Researcher: The target is a bacterial deazaflavin-dependent oxidoreductase of the nitroreductase family: MRMTNQTIHQHTGDDFCYLTTTGRVTGRPHEIEIWFALHENMLYMLSGGREKSDWVKNLQKNPQVRVRFGGETLQGHARIVTDEGEDALARRIVVAKYQPRGTDDLTEWGRTSLAVAVDMAG

The starting binder is a nanobody, numbered sequentially rather than by an antibody scheme: EVQLVESGGGLVQAGGSLRLSCAASGSVSSIVAMGWYRQAPGKQRVVVASIDDTGEIVYSNSVKGRFTISRDNAKNTVYLQMNSLKPEDTAVYYCWLLGPSLKNYWGQGTQVTVSS

Computed backbone of the complex, before any changes:
């Protein structure tokens, strides 16, 4: 198994990645632009809409996803984060990355959003 | 609560170096991230460098390769080594701390002025 750490980690500073989930009704791919933070081979995202967001509903039905960084697309396995330690980590690193990139206070969004992990190692 | 004390700012010639430090005191357990931001006159405060509790470091593109952020966890202190300074680096530099409740704390700022 070939490691993808070098490819992924050149993108830690990118503002966005592009997550493709499978439409739970249509079966068609749906790509969104989304905030992310990387830790090891795990990609973390927060959903302000929590389980109401279409992309979360989609990955709950089919956790096989694709993630595009610039021009490179990688496969991943998505899941809702349920472990308390991992949940706190996801919130911390996403907020730490994005709070300084805008003027909005992300405190409440970071506390109340749903954490999603994508395992990029396969 | 958390208090942040910056030091190390000043006036320096272009091409020179400065080292900023920022010590956190008060309720400092479980610091999520620390970093440095800067604000030039008439501009918004922007990130210069940050380091989080996993050791992930981010630099703005304008300082990458010239500035180095580091942290001493025993002292709850973050440093910014600024080399090859340019007039464009002139700004008030603010220490930033993200606490466990994801609350932002800011220092009072230290002026860095780079003359040509």
């Amino acid at each position: 198994m070939r490691m993808t750490n070098q490819t992924i980690h050149q993108h830690t500073g990118d503002d966005f990645c592009y997550l493709t989930t499978t439409g739970r009704v249509t079966g068609r791919p749906h790509e969104i632009e989304i905030w992310f933070a990387l830790h090891e081979n795990m990609l973390y995202m927060l959903s302000g809409g929590r389980e109401k967001s279409d992309w979360v509903k989609n990955l709950q039905k089919n956790p096989q996803v694709r993630v595009r960084f610039g021009g490179e697309t990688l496969q991943g396995h998505a899941r809702i984060v349920t472990d308390e330690g991992e949940d706190a980590l996801a919130r911390r690193i996403v907020v730490a990355k994005y709070q300084p990139r805008g003027t909005d206070d992300l405190t409440e969004w970071g506390r109340t959003s749903l954490a999603v992990a994508v395992d990029m190692a396969g | 609560e958390v208090q942040l004390v910056e030091s190390g700012g000043g006036l320096v010639q272009a091409g020179g170096s400065l080292r900023l430090s920022c010590a956190a005191s008060g309720s400092v357990s479980s610091i999520v991230a620390m970093g440095w931001y800067r604000q030039a006159p008439g501009k918004q405060r922007v990130v210069v460098a940050s380091i989080d509790d996993t050791g992930e470091i981010v630099y703005s593109n304008s300082v990458k390769g010239r500035f180095t952020i580091s942290r001493d966890n025993a002292k709850n202190t973050v440093y910014l080594q600024m080399n090859s300074l340019k007039p464009e680096d002139t700004a008030v530099y603010y220490c930033w701390l993200l606490g466990p409740s994801l609350k932002n704390y800011w220092g009072q700022g230290t002026q860095v002025t780079v003359s040509s």

How does it sit?

Modeller: Every structure and binding effect here is a model's prediction, untested by experiment. The nanobody lies against a largely helical surface. Val32 in CDR1 rests on target Arg92, which forms a salt bridge with Asp53 in CDR2. Binder Thr54 meets target His39, and Glu56 hydrogen-bonds to Thr12. In CDR3, Trp96 and Leu98 cover target Val95 and Ala96, while Ser101, Leu102 and Asn104 hydrogen-bond to target Arg111, Thr107 and Gln99, respectively. Framework Tyr37 and Val47 lean on the target's Pro100.

Researcher: Each step mutates the parent, the best design so far. What about Asp52Trp with Asp53Glu?

Modeller: In CDR2, Asp52 grazes target Ile93 and Ala96, and Asp53 holds the salt bridge. The pair is predicted to be strongly deleterious, with no reliable placement of the binder. Tryptophan may be too bulky, or the longer glutamate may misalign the charge.

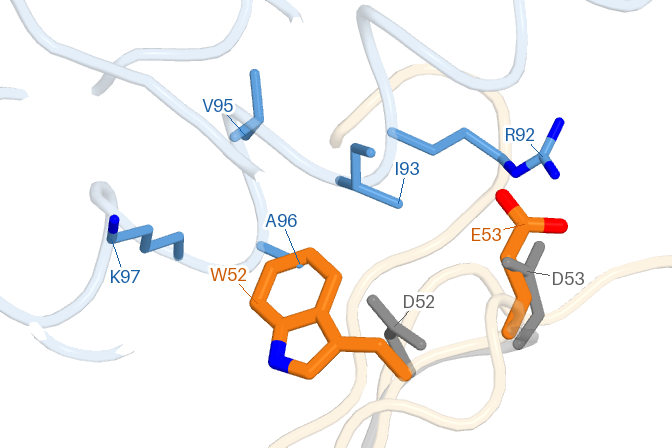
Asp52Trp and Asp53Glu laid onto the parent's pose near target Arg92, Ile93 and Ala96, with old side chains gray, new ones orange and target residues blue. Here and below, any dashes link polar atoms that lie close in one sampled model; the text counts only contacts that most of the models share.

Researcher: And Asp52Arg with Ser101Tyr?

Modeller: Asp52 has only those light contacts, while Ser101 hydrogen-bonds to target Arg111. Predicted affinity falls sharply, and the pose becomes uncertain. Arginine reverses a charge near a positive patch and tyrosine crowds a small residue's place, so either could be responsible.

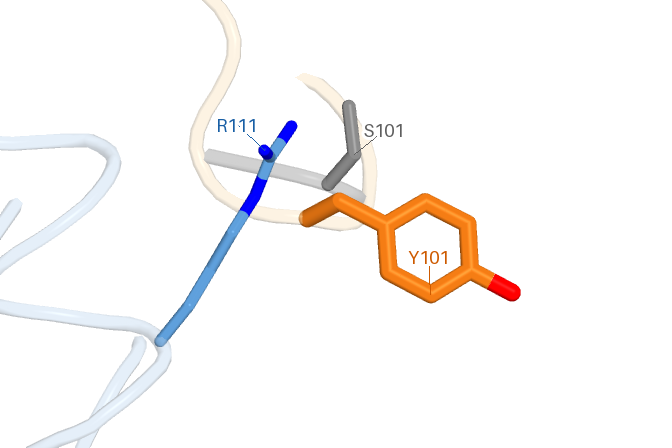
Ser101Tyr laid onto the parent's pose beside target Arg111.

Researcher: What about Asp52Gly with Ser101Arg?

Modeller: The same light contacts and Arg111 bonds are at stake. This variant ranks far lower and has no dependable pose. Glycine may loosen CDR2, and the new arginine could repel target Arg111.

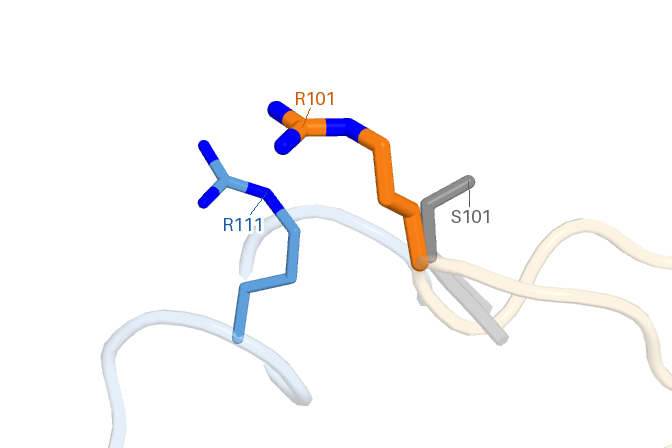
Ser101Arg beside target Arg111.

Researcher: What does Thr54Phe do?

Modeller: Thr54, in CDR2, rests against target His39. The mutation is predicted to be beneficial, and this design becomes the parent. Phenylalanine keeps that contact and reaches target Leu89, Arg92 and Ile93. The ring probably covers nonpolar surface that threonine is too short to reach.

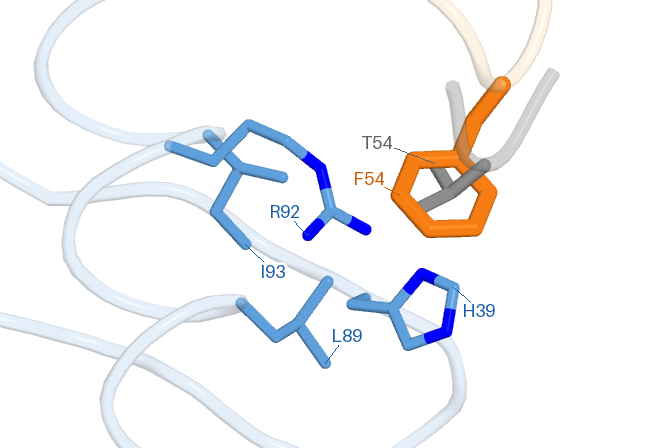
Thr54Phe with target His39, Leu89, Arg92 and Ile93.

Researcher: And Asp52Glu alone?

Modeller: Asp52 now just brushes target Ala96. Predicted binding is greatly reduced, with no trustworthy pose. So faint a contact explains little, though a longer charged side chain may be hard to accommodate by this nonpolar surface.

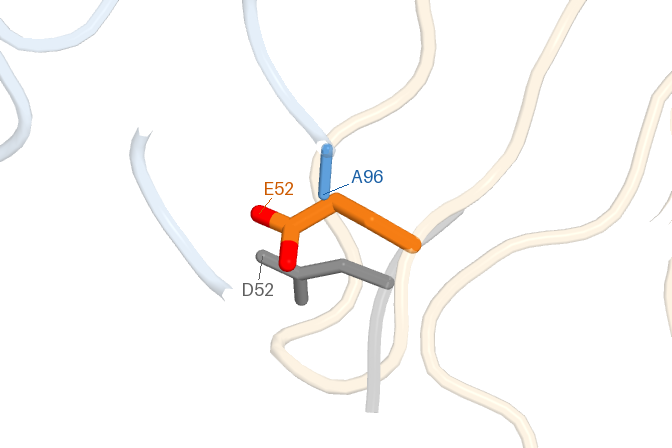
Asp52Glu near target Ala96.

Researcher: How about Ser50Glu, Glu56Ala and Leu98Phe?

Modeller: In CDR2, Ser50 skims target Pro100 and Glu56 now only skims Thr12. Leu98 sits on target Val95 and Ala96. Together the mutations are predicted to destabilize the complex severely, leaving its arrangement unresolved. Burying a charge at 50 or forcing a ring in at 98 could each be costly.

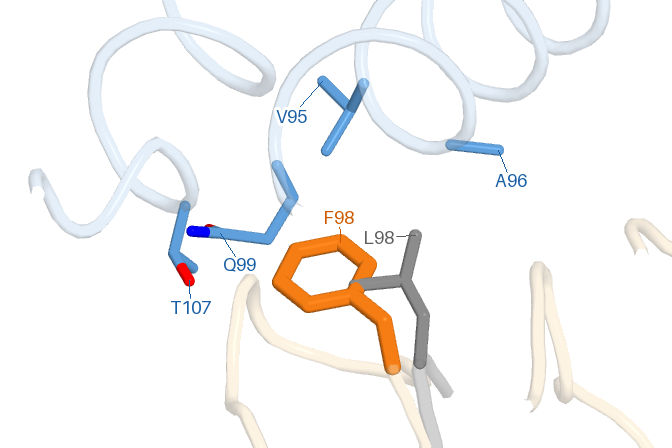
Leu98Phe laid onto the parent's pose near target Val95, Ala96, Gln99 and Thr107.

Researcher: What happens with Asp53Phe and Leu98Asp?

Modeller: Asp53 pairs with target Arg92, and Leu98 covers Val95 and Ala96. Predicted affinity falls steeply, and no convincing pose emerges. The salt bridge is no longer possible, and a carboxylate would face nonpolar side chains, a poor return for shedding its water. Their separate effects are unknown.

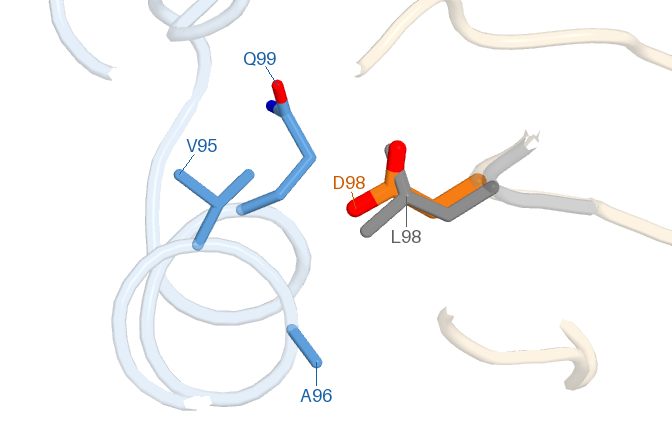
Leu98Asp laid onto the parent's pose near target Val95, Ala96 and Gln99.

Researcher: And Ser50Glu, Phe54Tyr and Asn104Ala?

Modeller: Ser50 lies at the edge of target Pro100, Phe54 fills the patch by His39 and Leu89, and Asn104 hydrogen-bonds to Gln99. The combination ranks much lower and cannot be placed reliably. Ser50Glu is suspect on its second appearance, but an added hydroxyl at 54 or the missing Gln99 bond could also matter.

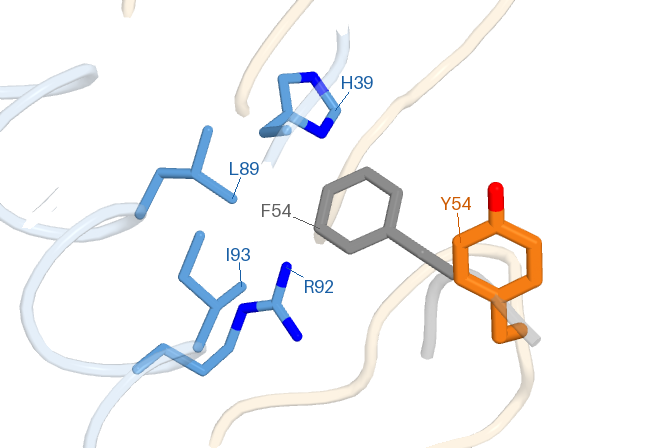
Phe54Tyr with target His39, Leu89, Arg92 and Ile93.

Researcher: What about Val32Phe with Val58Thr?

Modeller: Val32 contacts target Arg92, and Val58 in CDR2 grazes target Arg101. Predicted binding is improved, so both mutations enter the parent. Phe32 stays on Arg92 and Thr58 remains peripheral. Binder Leu102 gains contacts with target Arg91, Arg92 and Arg111, while Ser101 loses a hydrogen bond to Arg111. The ring may help CDR3 settle against the target, but neither mutation is isolated.

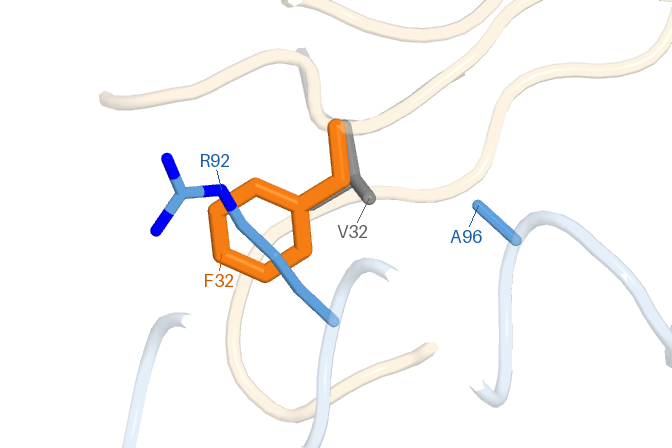
Val32Phe with target Arg92 and Ala96.

Researcher: What of Val28Ile, Pro100Ile and Lys103Asp?

Modeller: Binder Val28 in CDR1 and Pro100 in CDR3 make no lasting target contact, and Lys103 brushes target Thr107. The set is predicted to be strongly deleterious. Ile28 still has no steady partner, Ile100 lies against target Arg92 and hydrogen-bonds to it through the backbone, and Asp103 grazes Arg111. Phe32 gains target Ile93 and Ala96. However, Asp53 and Phe54 lose their hold on Arg92, and Asn104 loses its bond to Gln99. Those losses may outweigh the gains.

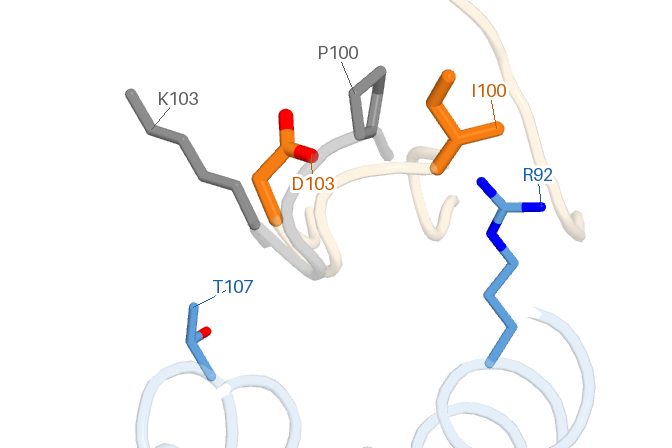
Pro100Ile and Lys103Asp with target Arg92 and Thr107.

Researcher: And Glu56Gly with Pro100Ile?

Modeller: Glu56 makes glancing contact with target Thr12, and the binder's Pro100 has no steady partner. Predicted affinity falls a long way, with no credible pose. The old contacts do not explain this, though adding glycine and removing proline might leave both loops too flexible.

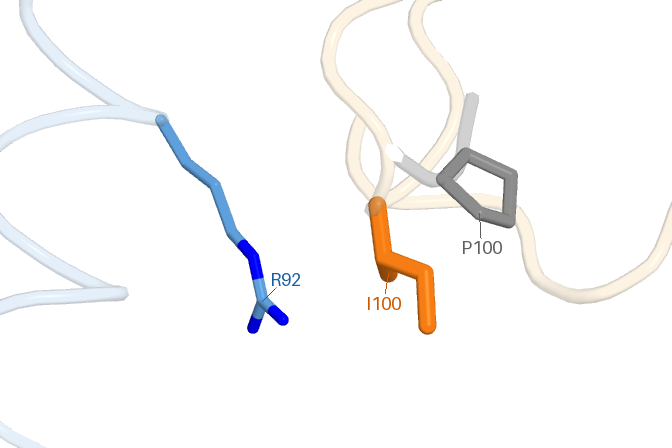
Pro100Ile near target Arg92.

Researcher: How do Phe32Gln, Leu102Glu and Asn104Thr fare?

Modeller: Phe32 rests on target Arg92, Leu102 nestles among Val95, Thr107, Gly110 and the neighboring arginines, and Asn104 bonds to Gln99. Predicted binding is drastically reduced, and the pose is unresolved. Glutamate might seem suited to arginines, but this site probably rewards nonpolar contact with their stems. The other two mutations could contribute as well.

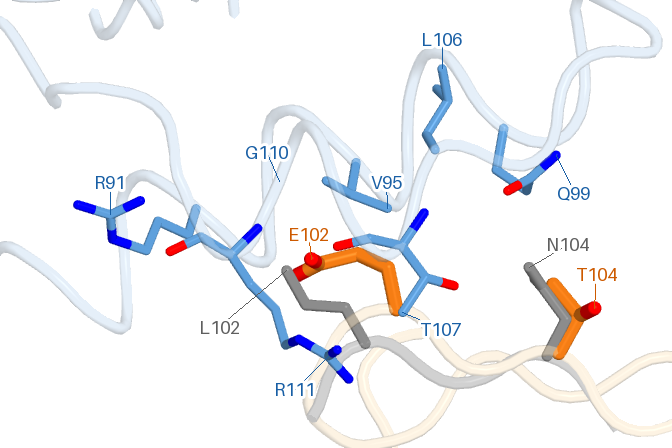
Leu102Glu and Asn104Thr laid onto the parent's pose near target Arg91, Val95, Gln99, Thr107 and Arg111.

Researcher: What about Asp52Leu with Pro100Ile and Lys103Asp?

Modeller: Asp52 brushes target Ala96, binder Pro100 lacks a steady contact, and Lys103 brushes Thr107. This set is predicted to stabilize the complex, and it becomes the parent. Leu52 lightly touches target Ile93 and Ala96, Ile100 again lies on Arg92 with a backbone hydrogen bond, and Asp103 grazes Arg111. Phe32 spreads onto target Leu89, Ile93 and Ala96. Asp53's salt bridge is lost, as are the contacts of Phe54 with Arg92 and Val47 with target Pro100.

Compared with the earlier step containing both CDR3 mutations, this one has Asp52Leu instead of Val28Ile and keeps Asn104's bond to Gln99. Leucine may suit the nonpolar surroundings better than aspartate, but the absence of Ile28 could also matter.

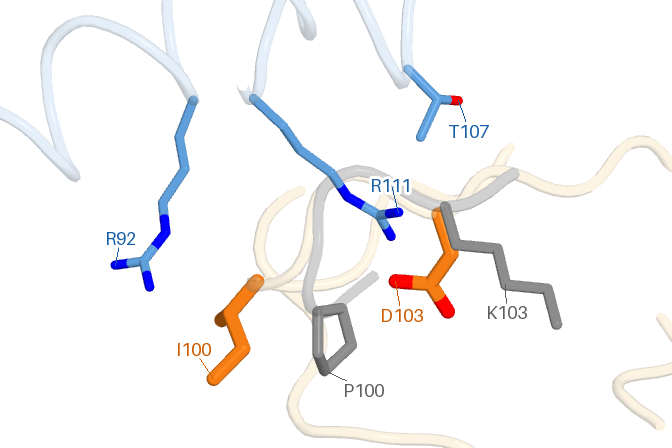
Pro100Ile and Lys103Asp with target Arg92, Thr107 and Arg111.

Researcher: And Ile100Thr with Leu102Tyr?

Modeller: Ile100 holds target Arg92, and Leu102 sits between Val95, Gly110 and the arginines. The variant ranks lower. Thr100 keeps the Arg92 contacts and Tyr102 adds a hydrogen bond to target Arg91, but Phe32 loses Leu89. The extra bond may not repay a smaller nonpolar surface at 100 or a shifted fit.

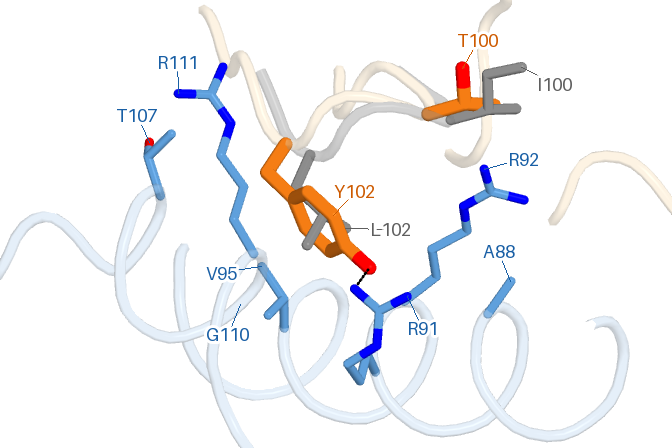
Leu102Tyr and Ile100Thr with target Arg91, Arg92, Val95, Thr107, Gly110 and Arg111.

Researcher: What do Phe32Leu and Asp103Arg do?

Modeller: Phe32 spans target Leu89, Arg92, Ile93 and Ala96, while Asp103 lies at the fringe of Arg111. Predicted affinity falls heavily, without a dependable pose. Leucine may cover less of the helix, and arginine brings a like charge toward target Arg111.

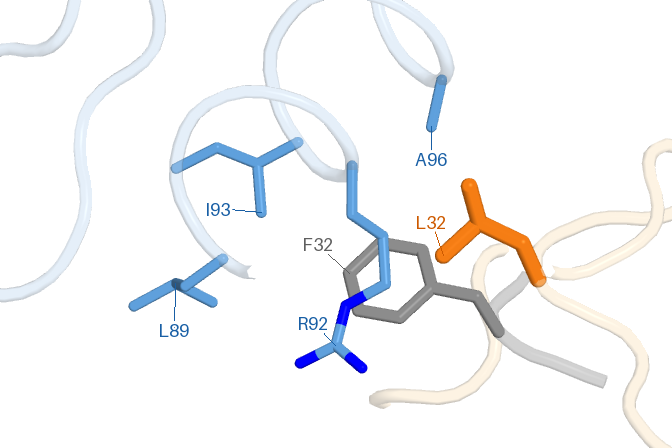
Phe32Leu with target Leu89, Arg92, Ile93 and Ala96.

Researcher: And Leu98Ile with Asp103Tyr?

Modeller: Leu98 covers target Val95 and Ala96, and Asp103 just reaches Arg111. The pair is predicted to be deleterious. Ile98 keeps the same partners, and Tyr103 lies against target Thr107 and Arg111, so contacts alone do not explain it. Different branching at 98 or the loss of negative charge might.

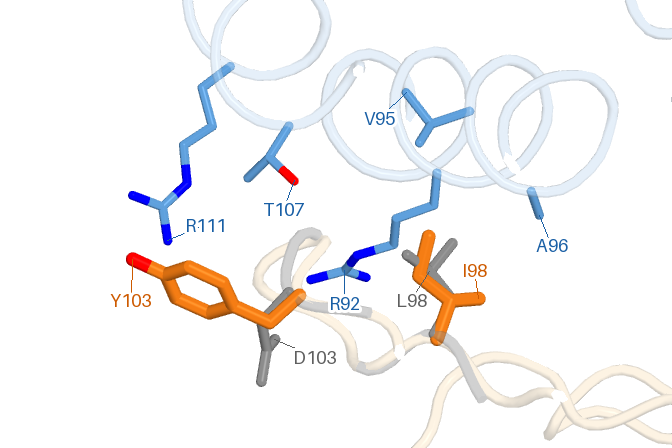
Leu98Ile and Asp103Tyr with target Val95, Ala96, Thr107 and Arg111.

Researcher: Which design is best overall?

Modeller: The one carrying Val32Phe, Asp52Leu, Thr54Phe, Val58Thr, Pro100Ile and Lys103Asp. It ranks far higher than the start, and its predicted interface is confident.

Its sequence is: EVQLVESGGGLVQAGGSLRLSCAASGSVSSIFAMGWYRQAPGKQRVVVASILDFGEITYSNSVKGRFTISRDNAKNTVYLQMNSLKPEDTAVYYCWLLGISLDNYWGQGTQVTVSS

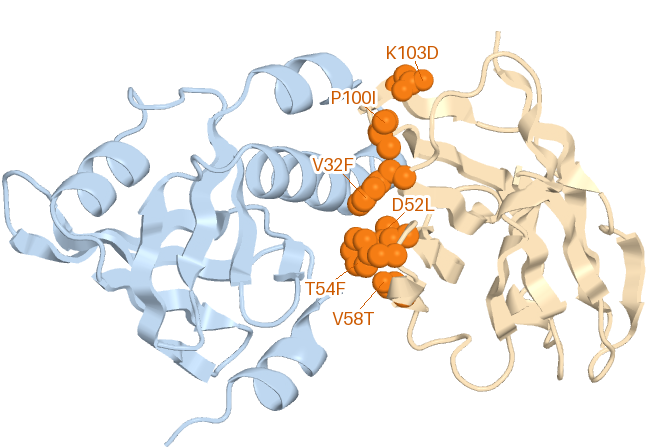
The final complex, with the target pale blue, the binder pale orange and side chains that differ from the start as orange spheres.

Researcher: What does this target want from a binder?

Modeller: The predictions favor nonpolar coverage of its helical face and the neighboring His39. That means phenylalanine at binder positions 32 and 54, leucine at 98 over target Val95 and Ala96, and leucine at 102 among the arginine stems. Only Phe54's benefit is isolated. Binder Tyr37, Trp96 and Trp106 gather around target Pro100, Asn104 meets Gln99, and backbone hydrogen bonds at binder positions 100 to 102 engage target Arg92, Arg111 and Thr107. Leu52, Ile100 and Asp103 are favored as a set, even without Asp53's salt bridge.

The predictions disfavor glutamate at 52 and, less certainly because they come with other mutations, charges at 50, 98 or 102, large residues at 101, and arginine near target Arg111. Added contacts alone do not ensure better predicted binding.